Nanobody substitutions against a sigma-70 region 2 protein

The target is an RNA polymerase sigma-70 region 2 domain-containing protein from Planococcaceae, possibly just one domain of it. The site is mostly helical and mixes nonpolar and charged side chains.

Target sequence: MTIDEKLMTGILNREEQALSELYDRYHRILWNIARQNNPDQSVCEQLVTHVFRTVWTKPQDFMQNRKLLAMLIECCQSQNMISTNKI

Starting nanobody (VHH) sequence: DVQLVESGGGLVQAGGSLRLSCAASGFTFIFSDMYWGRQAPGKGREWVSGIIWLGDITAYAKSVKGRFTISRDNAKNTLYLQMNNLKPEDTALYYCARESLLEPGVLYWGQGTQVTVSS

A model of the two together, with the target as the first chain:
């Protein structure tokens, strides 16, 4: 069982520590990808936030027979987000 | 149990500085947007500043921008508010608040710490 599979299993079981470890592994990569395609920092924040929120609410969408990072990047590059004013 | 415990308030002369702390426990701190609010005597609660869970976007009420700096230390589960060039109108009970990424729309408030600025 890969590290990514263990993390997603933990997230499926509602283990917040597993999400924290996923954050540690992937947030810098996802941030860098978001910044490459978007000049607005607020948009990049929304995209990265959307990824981690979606992983938490719909973890089975990320348990496909594909590399987890690829699915995270696809989620980050999605244009289905509704603009929000968090602060 | 979500707990937010503010400290660092006190009596200070106008033009002085204070640093407020908010010690957080009972939740996963890194997945929280954190806020400071304040309530002056006889008035409603006023939003002061916020910092998102990723830690790189901050916002300030116009009345405090340039004088107050919000920050967070995820290793210590602690939120900070550095308050410089304090004015008598900054006198209030200051609260920290938490909004979870994992439970959107649910806010938790601390008990508050008193800041009194004399002229």
């Amino acid at each position: 069982m890969t590290i990514d599979e263990k993390l997603m299993t933990g997230i499926l079981n509602r283990e917040e520590q597993a999400l924290s470890e996923l954050y540690d592994r992937y947030h810098r990569i996802l941030w860098n990808i978001a910044r490459q395609n978007n000049p607005d920092q607020s948009v990049c924040e929304q995209l990265v936030t959307h990824v981690f929120r979606t992983v938490w609410t719909k973890p089975q969408d990320f348990m496909q027979n594909r590399k987890l990072l690829a699915m995270l990047i696809e989620c980050c590059q999605s244009q289905n987000m509704i603009s929000t004013n968090k602060i | 149990d979500v707990q937010l415990v503010e400290s660092g308030g006190g009596l200070v002369q106008a033009g002085g500085s204070l640093r407020l702390s908010c010690a957080a426990s009972g939740f996963t701190f890194i997945f929280s947007d954190m806020y400071w609010g304040r309530q002056a005597p006889g008035k409603g609660r006023e939003w002061v500043s916020g910092i998102i869970w990723l830690g790189d976007i901050t916002a300030y009420a116009k009345s405090v921008k340039g004088r107050f700096t919000i920050s967070r230390d995820n290793a210590k589960n602690t939120l900070y508010l550095q308050m410089n060039n304090l004015k008598p109108e900054d006198t209030a009970l200051y609260y920290c608040a938490r909004e979870s990424l994992l439970e959107p729309g649910v806010l938790y408030w601390g008990q508050g710490t008193q800041v009194t600025v004399s002229s």

Numbering is sequential along each chain, with no antibody scheme. The site includes target Glu16, Leu19, Tyr23, Glu45, Thr49, Phe52 and Arg53 in helices, and Ile87 in a loop. The binder meets it mainly through its variable loops, CDR1, CDR2 and CDR3.

All structures and binding outcomes here are computed, and none is measured. Each mutant is built on and compared with the running best, initially the starting nanobody.

What does I30R do in CDR1?

Prediction: It ranks about the same and is not kept. Like isoleucine, arginine rests against target Tyr23, and it adds hydrogen bonding to Ser20 and a salt bridge to Asp24. Binder Asp56 loses its backbone hydrogen bond to target Gln41, possibly offsetting the gain.

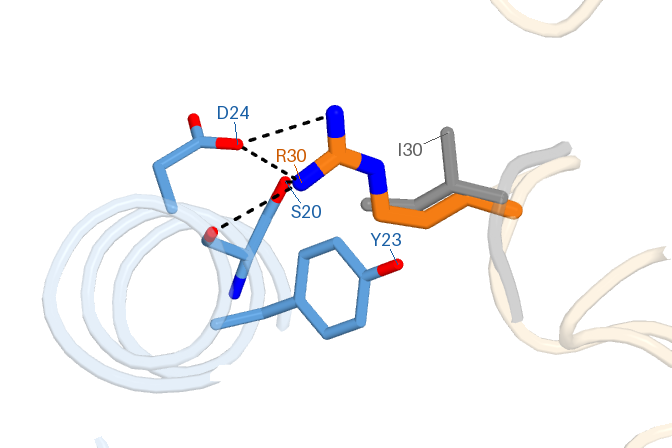
I30R beside target Ser20, Tyr23 and Asp24, with the old side chain gray, the new one orange and target residues blue. Each close-up shows one of several predicted models, with close polar atoms joined by dashes; some don't hold up in repeat predictions, and the text doesn't count them.

How does I52E fare in CDR2?

Prediction: It ranks worse. Binder Ile52 lies against target Glu45 and Ile87. The mutant cannot be placed reliably, but repulsion between the new glutamate and target Glu45 is a plausible cause.

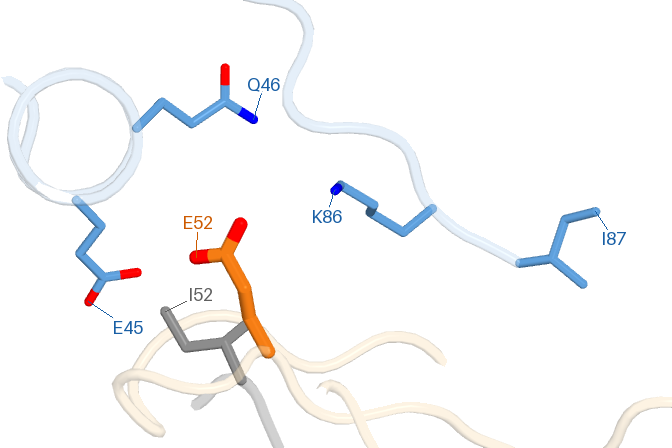
I52E with target Glu45, Gln46, Lys86 and Ile87.

What follows from F31V in CDR1?

Prediction: Predicted affinity is lower. Binder Phe31 spans target Leu19, Ser20 and Tyr23. Valine is probably too short to cover that patch, though its position is uncertain.

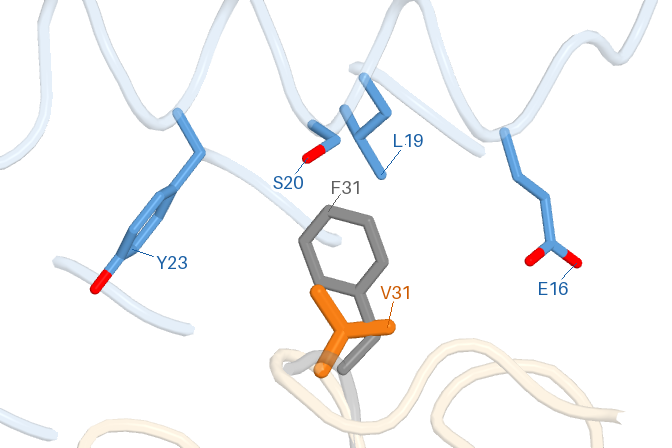
F31V, laid onto the earlier design's pose, with target Glu16, Leu19, Ser20 and Tyr23.

What happens with I52S/D56G in CDR2?

Prediction: The pair ranks better and becomes the running best. Binder Ser52 trades isoleucine's packing for a hydrogen bond to target Glu45. Binder Gly56 gives up aspartate's bonding to target Gln41, but removes a negative charge near Glu45 and bonds to that residue through the backbone. Binder Leu101 loses touch with target Arg53. Accommodating the acidic side chain likely helps, though neither substitution is tested alone.

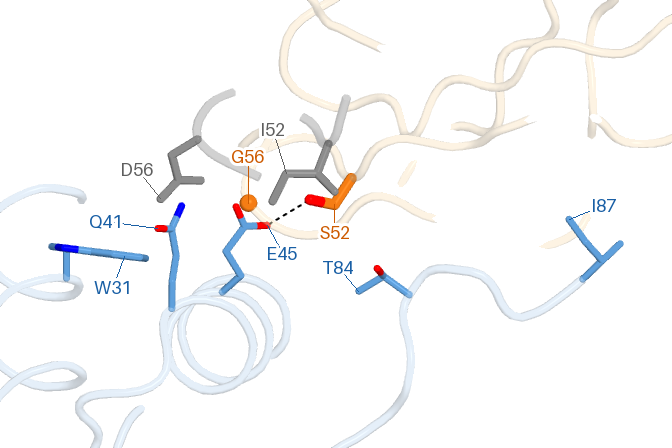
I52S/D56G with target Gln41, Glu45 and Ile87.

Does I57R in CDR2 change the ranking?

Prediction: It is predicted to be tolerated, with no clear gain, and is not kept. Binder Ile57 touches target Ser42 and Glu45. Arginine keeps Ser42, reaches Ile87 and makes a backbone hydrogen bond with Glu45. Further contacts appear elsewhere, so the contacts alone do not explain the tie.

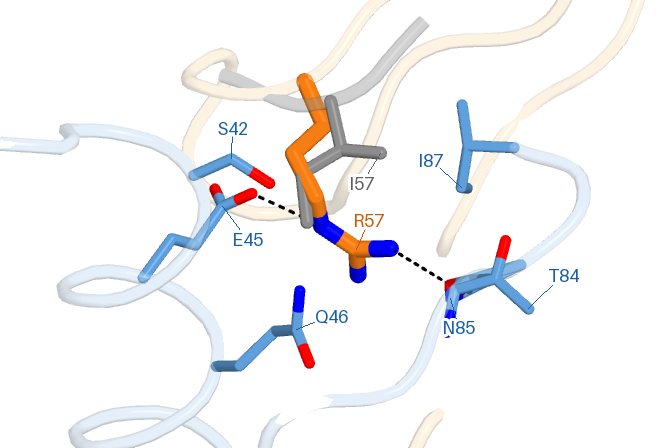
I57R with target Ser42, Glu45 and Ile87.

Where does L54P/I57L in CDR2 rank?

Prediction: It ranks far worse, with no dependable bound arrangement. In the running best, Leu54 nestles against target Tyr23, Glu45 and Val48, and binder Ile57 against target Ser42 and Glu45. Proline may distort the loop, but the change in branching at position 57 could also matter.

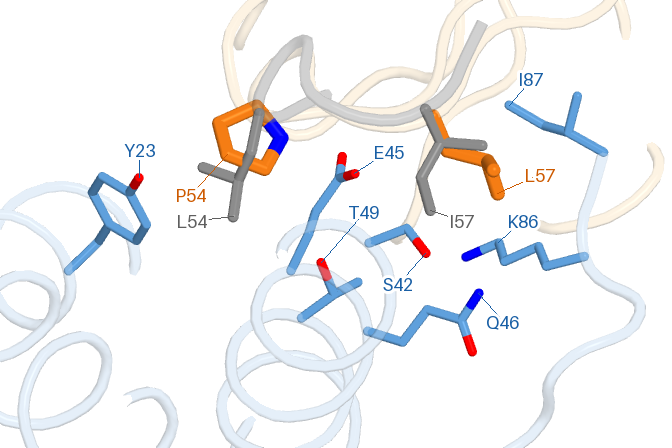
L54P/I57L with target Tyr23, Ser42 and Glu45.

What about I30V/W53F, across CDR1 and CDR2?

Prediction: This mutant is predicted to weaken binding greatly, and its placement is unresolved. Binder Ile30 and Trp53 both touch target Tyr23, and the tryptophan also meets Phe52 and hydrogen bonds to Thr49. Both replacements are smaller, and phenylalanine lacks tryptophan's ring NH, so packing and bonding may both suffer.

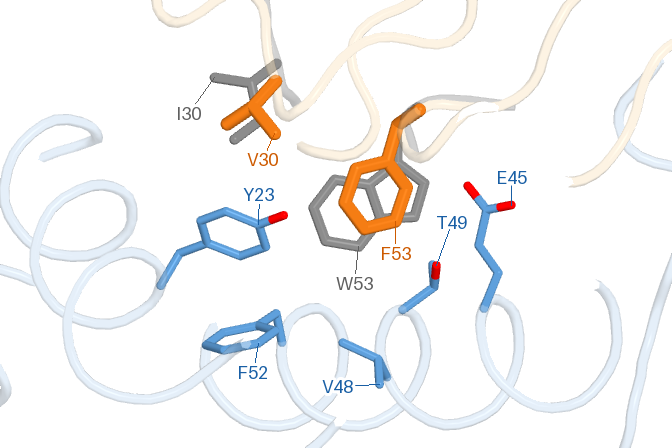
I30V/W53F with target Tyr23, Thr49 and Phe52.

How does L54R compare?

Prediction: It underperforms in silico. Arginine keeps leucine's contact with target Glu45 and Val48, and adds a salt bridge to Glu45 and hydrogen bonds to Tyr23 and His27. It no longer packs against Tyr23, suggesting that leucine's nonpolar fit is worth more here than the polar additions.

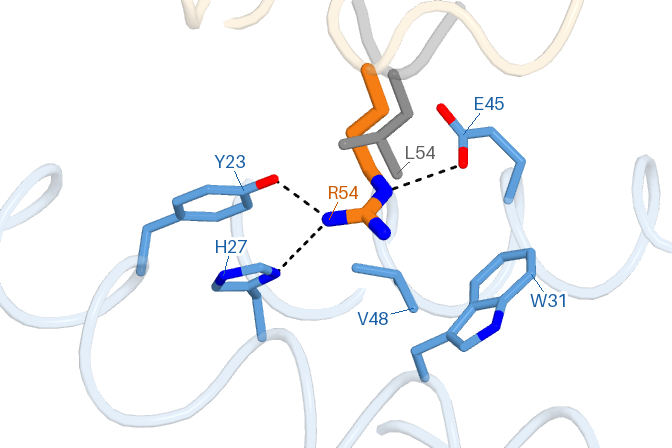
L54R with target Tyr23, His27, Glu45 and Val48.

What is the effect of W53S/L54T?

Prediction: Predicted affinity is far lower, and no reliable complex emerges. Small polar side chains probably cannot cover the surface around target Tyr23, Val48 and Phe52 as the binder's tryptophan and leucine do.

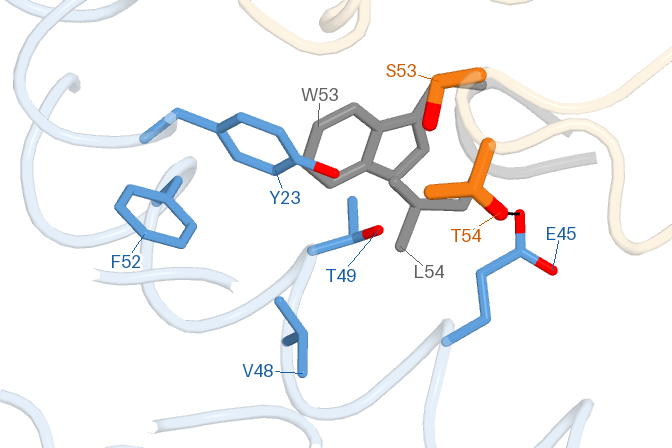
W53S/L54T with target Tyr23, Val48, Thr49 and Phe52.

And W53Y/G56R?

Prediction: The pair is predicted to be severely damaging, leaving the new contacts unknown. Tyrosine is aromatic but may not reproduce tryptophan's fit at target Thr49 and Phe52. Arginine could also disturb the backbone shape that lets binder Gly56 bond to target Glu45.

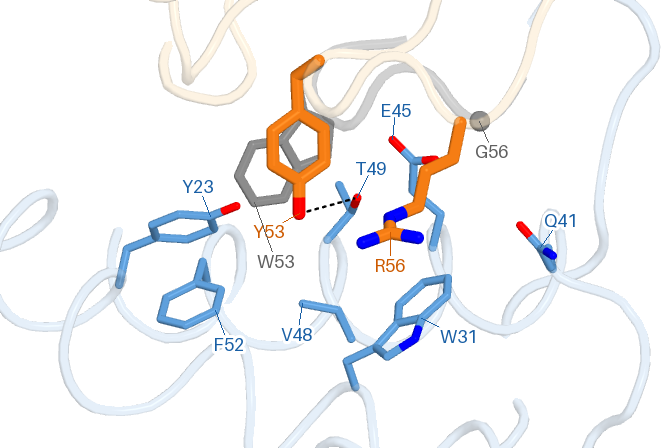
W53Y/G56R with target Gln41, Glu45, Thr49 and Phe52.

What comes of I57V/L102T, in CDR2 and CDR3?

Prediction: It ranks far worse and cannot be positioned with confidence. Binder Leu102 sits against target Glu16, Leu19 and Trp56, a largely nonpolar patch that threonine may suit poorly. Valine may also reduce isoleucine's contact with target Ser42 and Glu45.

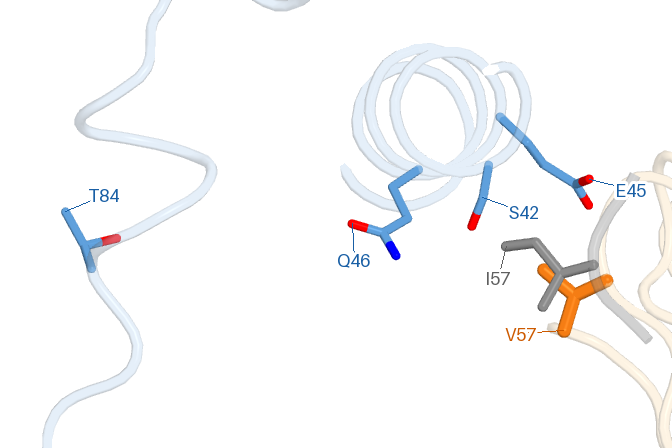
I57V with target Ser42, Glu45 and Gln46.

How does the binder respond to T28N/W53T, in CDR1 and CDR2?

Prediction: It underperforms badly in silico, without a trustworthy pose. Threonine at binder position 53 probably leaves a gap beside target Tyr23, Thr49 and Phe52. Asparagine may also fail to preserve binder Thr28's hydrogen bond to target Glu16.

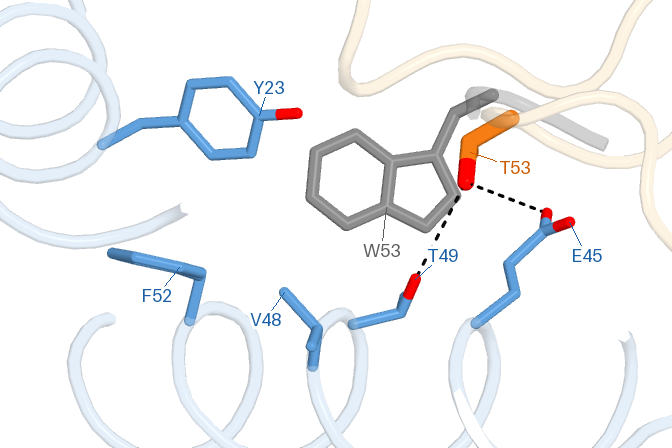
W53T with target Tyr23, Thr49 and Phe52.

What does I30R do with I52S/D56G in place?

Prediction: It is predicted to strengthen binding and joins the running best. Arginine again keeps isoleucine's contact with target Tyr23 while bonding to Ser20 and pairing with the negatively charged Asp24. This time nothing is lost elsewhere, and binder Asp33 and Leu101 gain contact with target Ile87 and Arg53, respectively. The substitution's value apparently depends on the surrounding sequence.

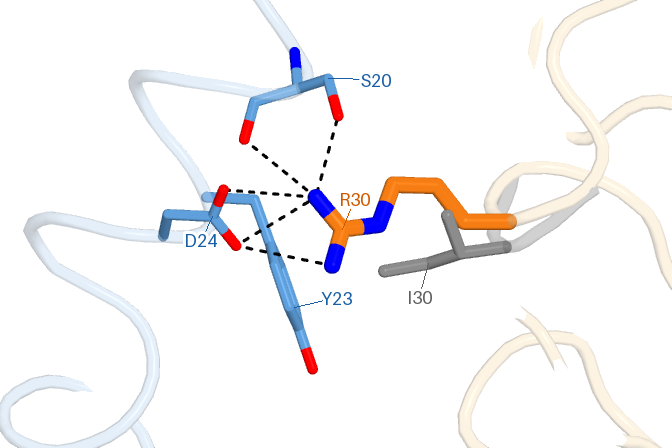
I30R with target Ser20, Tyr23 and Asp24.

How does F31L/L101Q perform, in CDR1 and CDR3?

Prediction: Predicted affinity is much lower. Binder Leu31 touches target Glu16 and Leu19, where phenylalanine covers Leu19 and Ser20. Binder Gln101 replaces packing against target Arg53 with a hydrogen bond. Binder Trp53 and Leu102 lose target Phe52 and Leu19, respectively, hinting at a loosened nonpolar core.

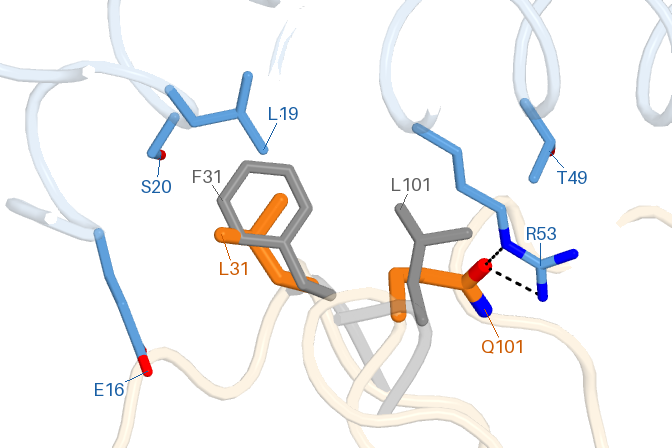
F31L/L101Q with target Glu16, Leu19, Ser20 and Arg53.

What results from L54K/L102F?

Prediction: The mutant ranks far worse. Binder Lys54 hydrogen bonds to target Tyr23 and reaches Trp31, but gives up leucine's packing with Tyr23 and Val48. Binder Phe102 keeps target Leu19 and Trp56 but loses Glu16. Binder Trp53 also parts from target Phe52, so poorer packing is a likely cause.

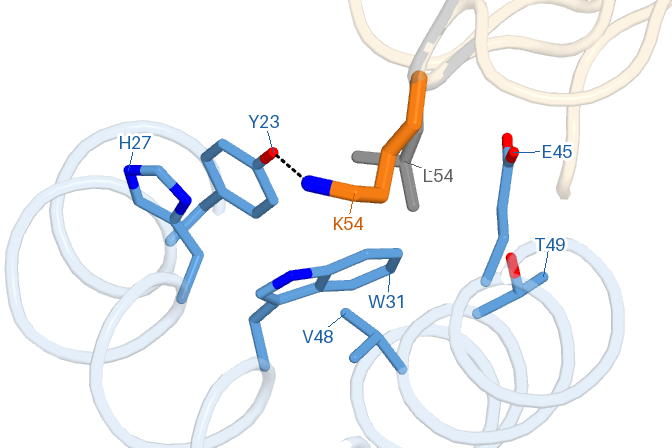
L54K with target Tyr23, Trp31, Glu45 and Val48.

What does E99G/L101I do in CDR3?

Prediction: It outperforms the running best in silico and replaces it. Binder Leu101 leans on target Arg53, whereas isoleucine settles against Thr49 and makes a backbone hydrogen bond with Arg53. Neither glutamate nor glycine at binder position 99 holds a steady target contact here. The loop may seat better, but the credit cannot be divided.

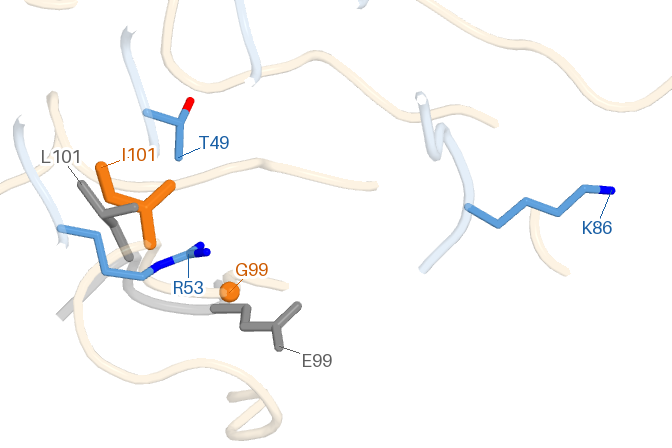
E99G/L101I with target Thr49, Arg53 and Lys86.

Where does T28Y/I101Y stand?

Prediction: It is predicted to weaken binding sharply. Binder Tyr28 only grazes target Glu16 and Gln17, losing threonine's hydrogen bond. Binder Tyr101 meets target Leu19 and Arg53 but loses Thr49 and the backbone bond. Binder Arg30 loses some contact with target Ser20, and binder Trp53 leaves target Phe52, suggesting that the added bulk displaces neighbors.

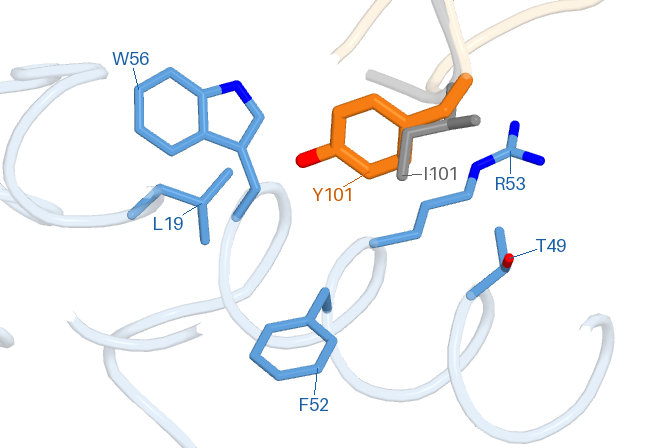
I101Y with target Leu19, Thr49, Phe52 and Arg53.

The overall best carries I30R/I52S/D56G/E99G/L101I. It ranks far better than the start, and its predicted interface is moderately confident.

Final sequence: DVQLVESGGGLVQAGGSLRLSCAASGFTFRFSDMYWGRQAPGKGREWVSGISWLGGITAYAKSVKGRFTISRDNAKNTLYLQMNNLKPEDTALYYCARGSILEPGVLYWGQGTQVTVSS

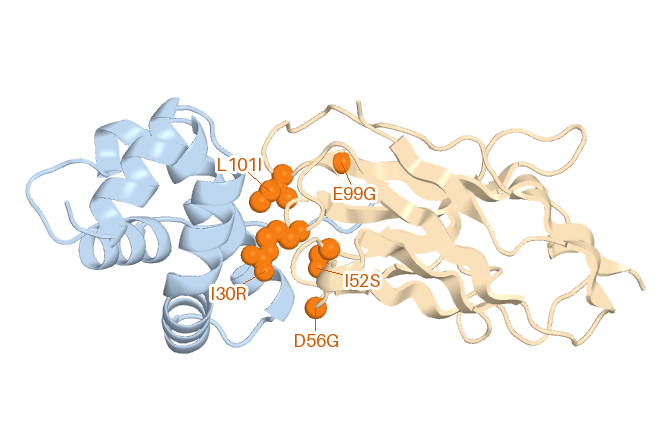
The whole final complex, with the target pale blue, the binder pale orange and side chains that differ from the start as orange spheres.

What does this target want from a binder?

The predictions favor a closely fitted nonpolar core: binder Trp53 against target Tyr23, Thr49 and Phe52, binder Leu54 against target Tyr23 and Val48, and binder Phe31 and Leu102 around target Leu19. Single substitutions support the binder's aromatic Phe31 and aliphatic Leu54, while the case for Trp53 and Leu102 rests on paired ones.

Around that core, they favor partners for the target's acidic residues: binder Arg30 for target Asp24, and binder Ser52 and the Gly56 backbone for target Glu45. The arginine's benefit appears only with that CDR2 pair present. In CDR3, they favor Ile101 together with Gly99, while binder position 57 accepts isoleucine or arginine.

They disfavor negative charge near target Glu45, smaller or polar replacements in the core, and tyrosines together at binder positions 28 and 101. Extra hydrogen bonds or salt bridges bring no predicted gain here when they cost core packing.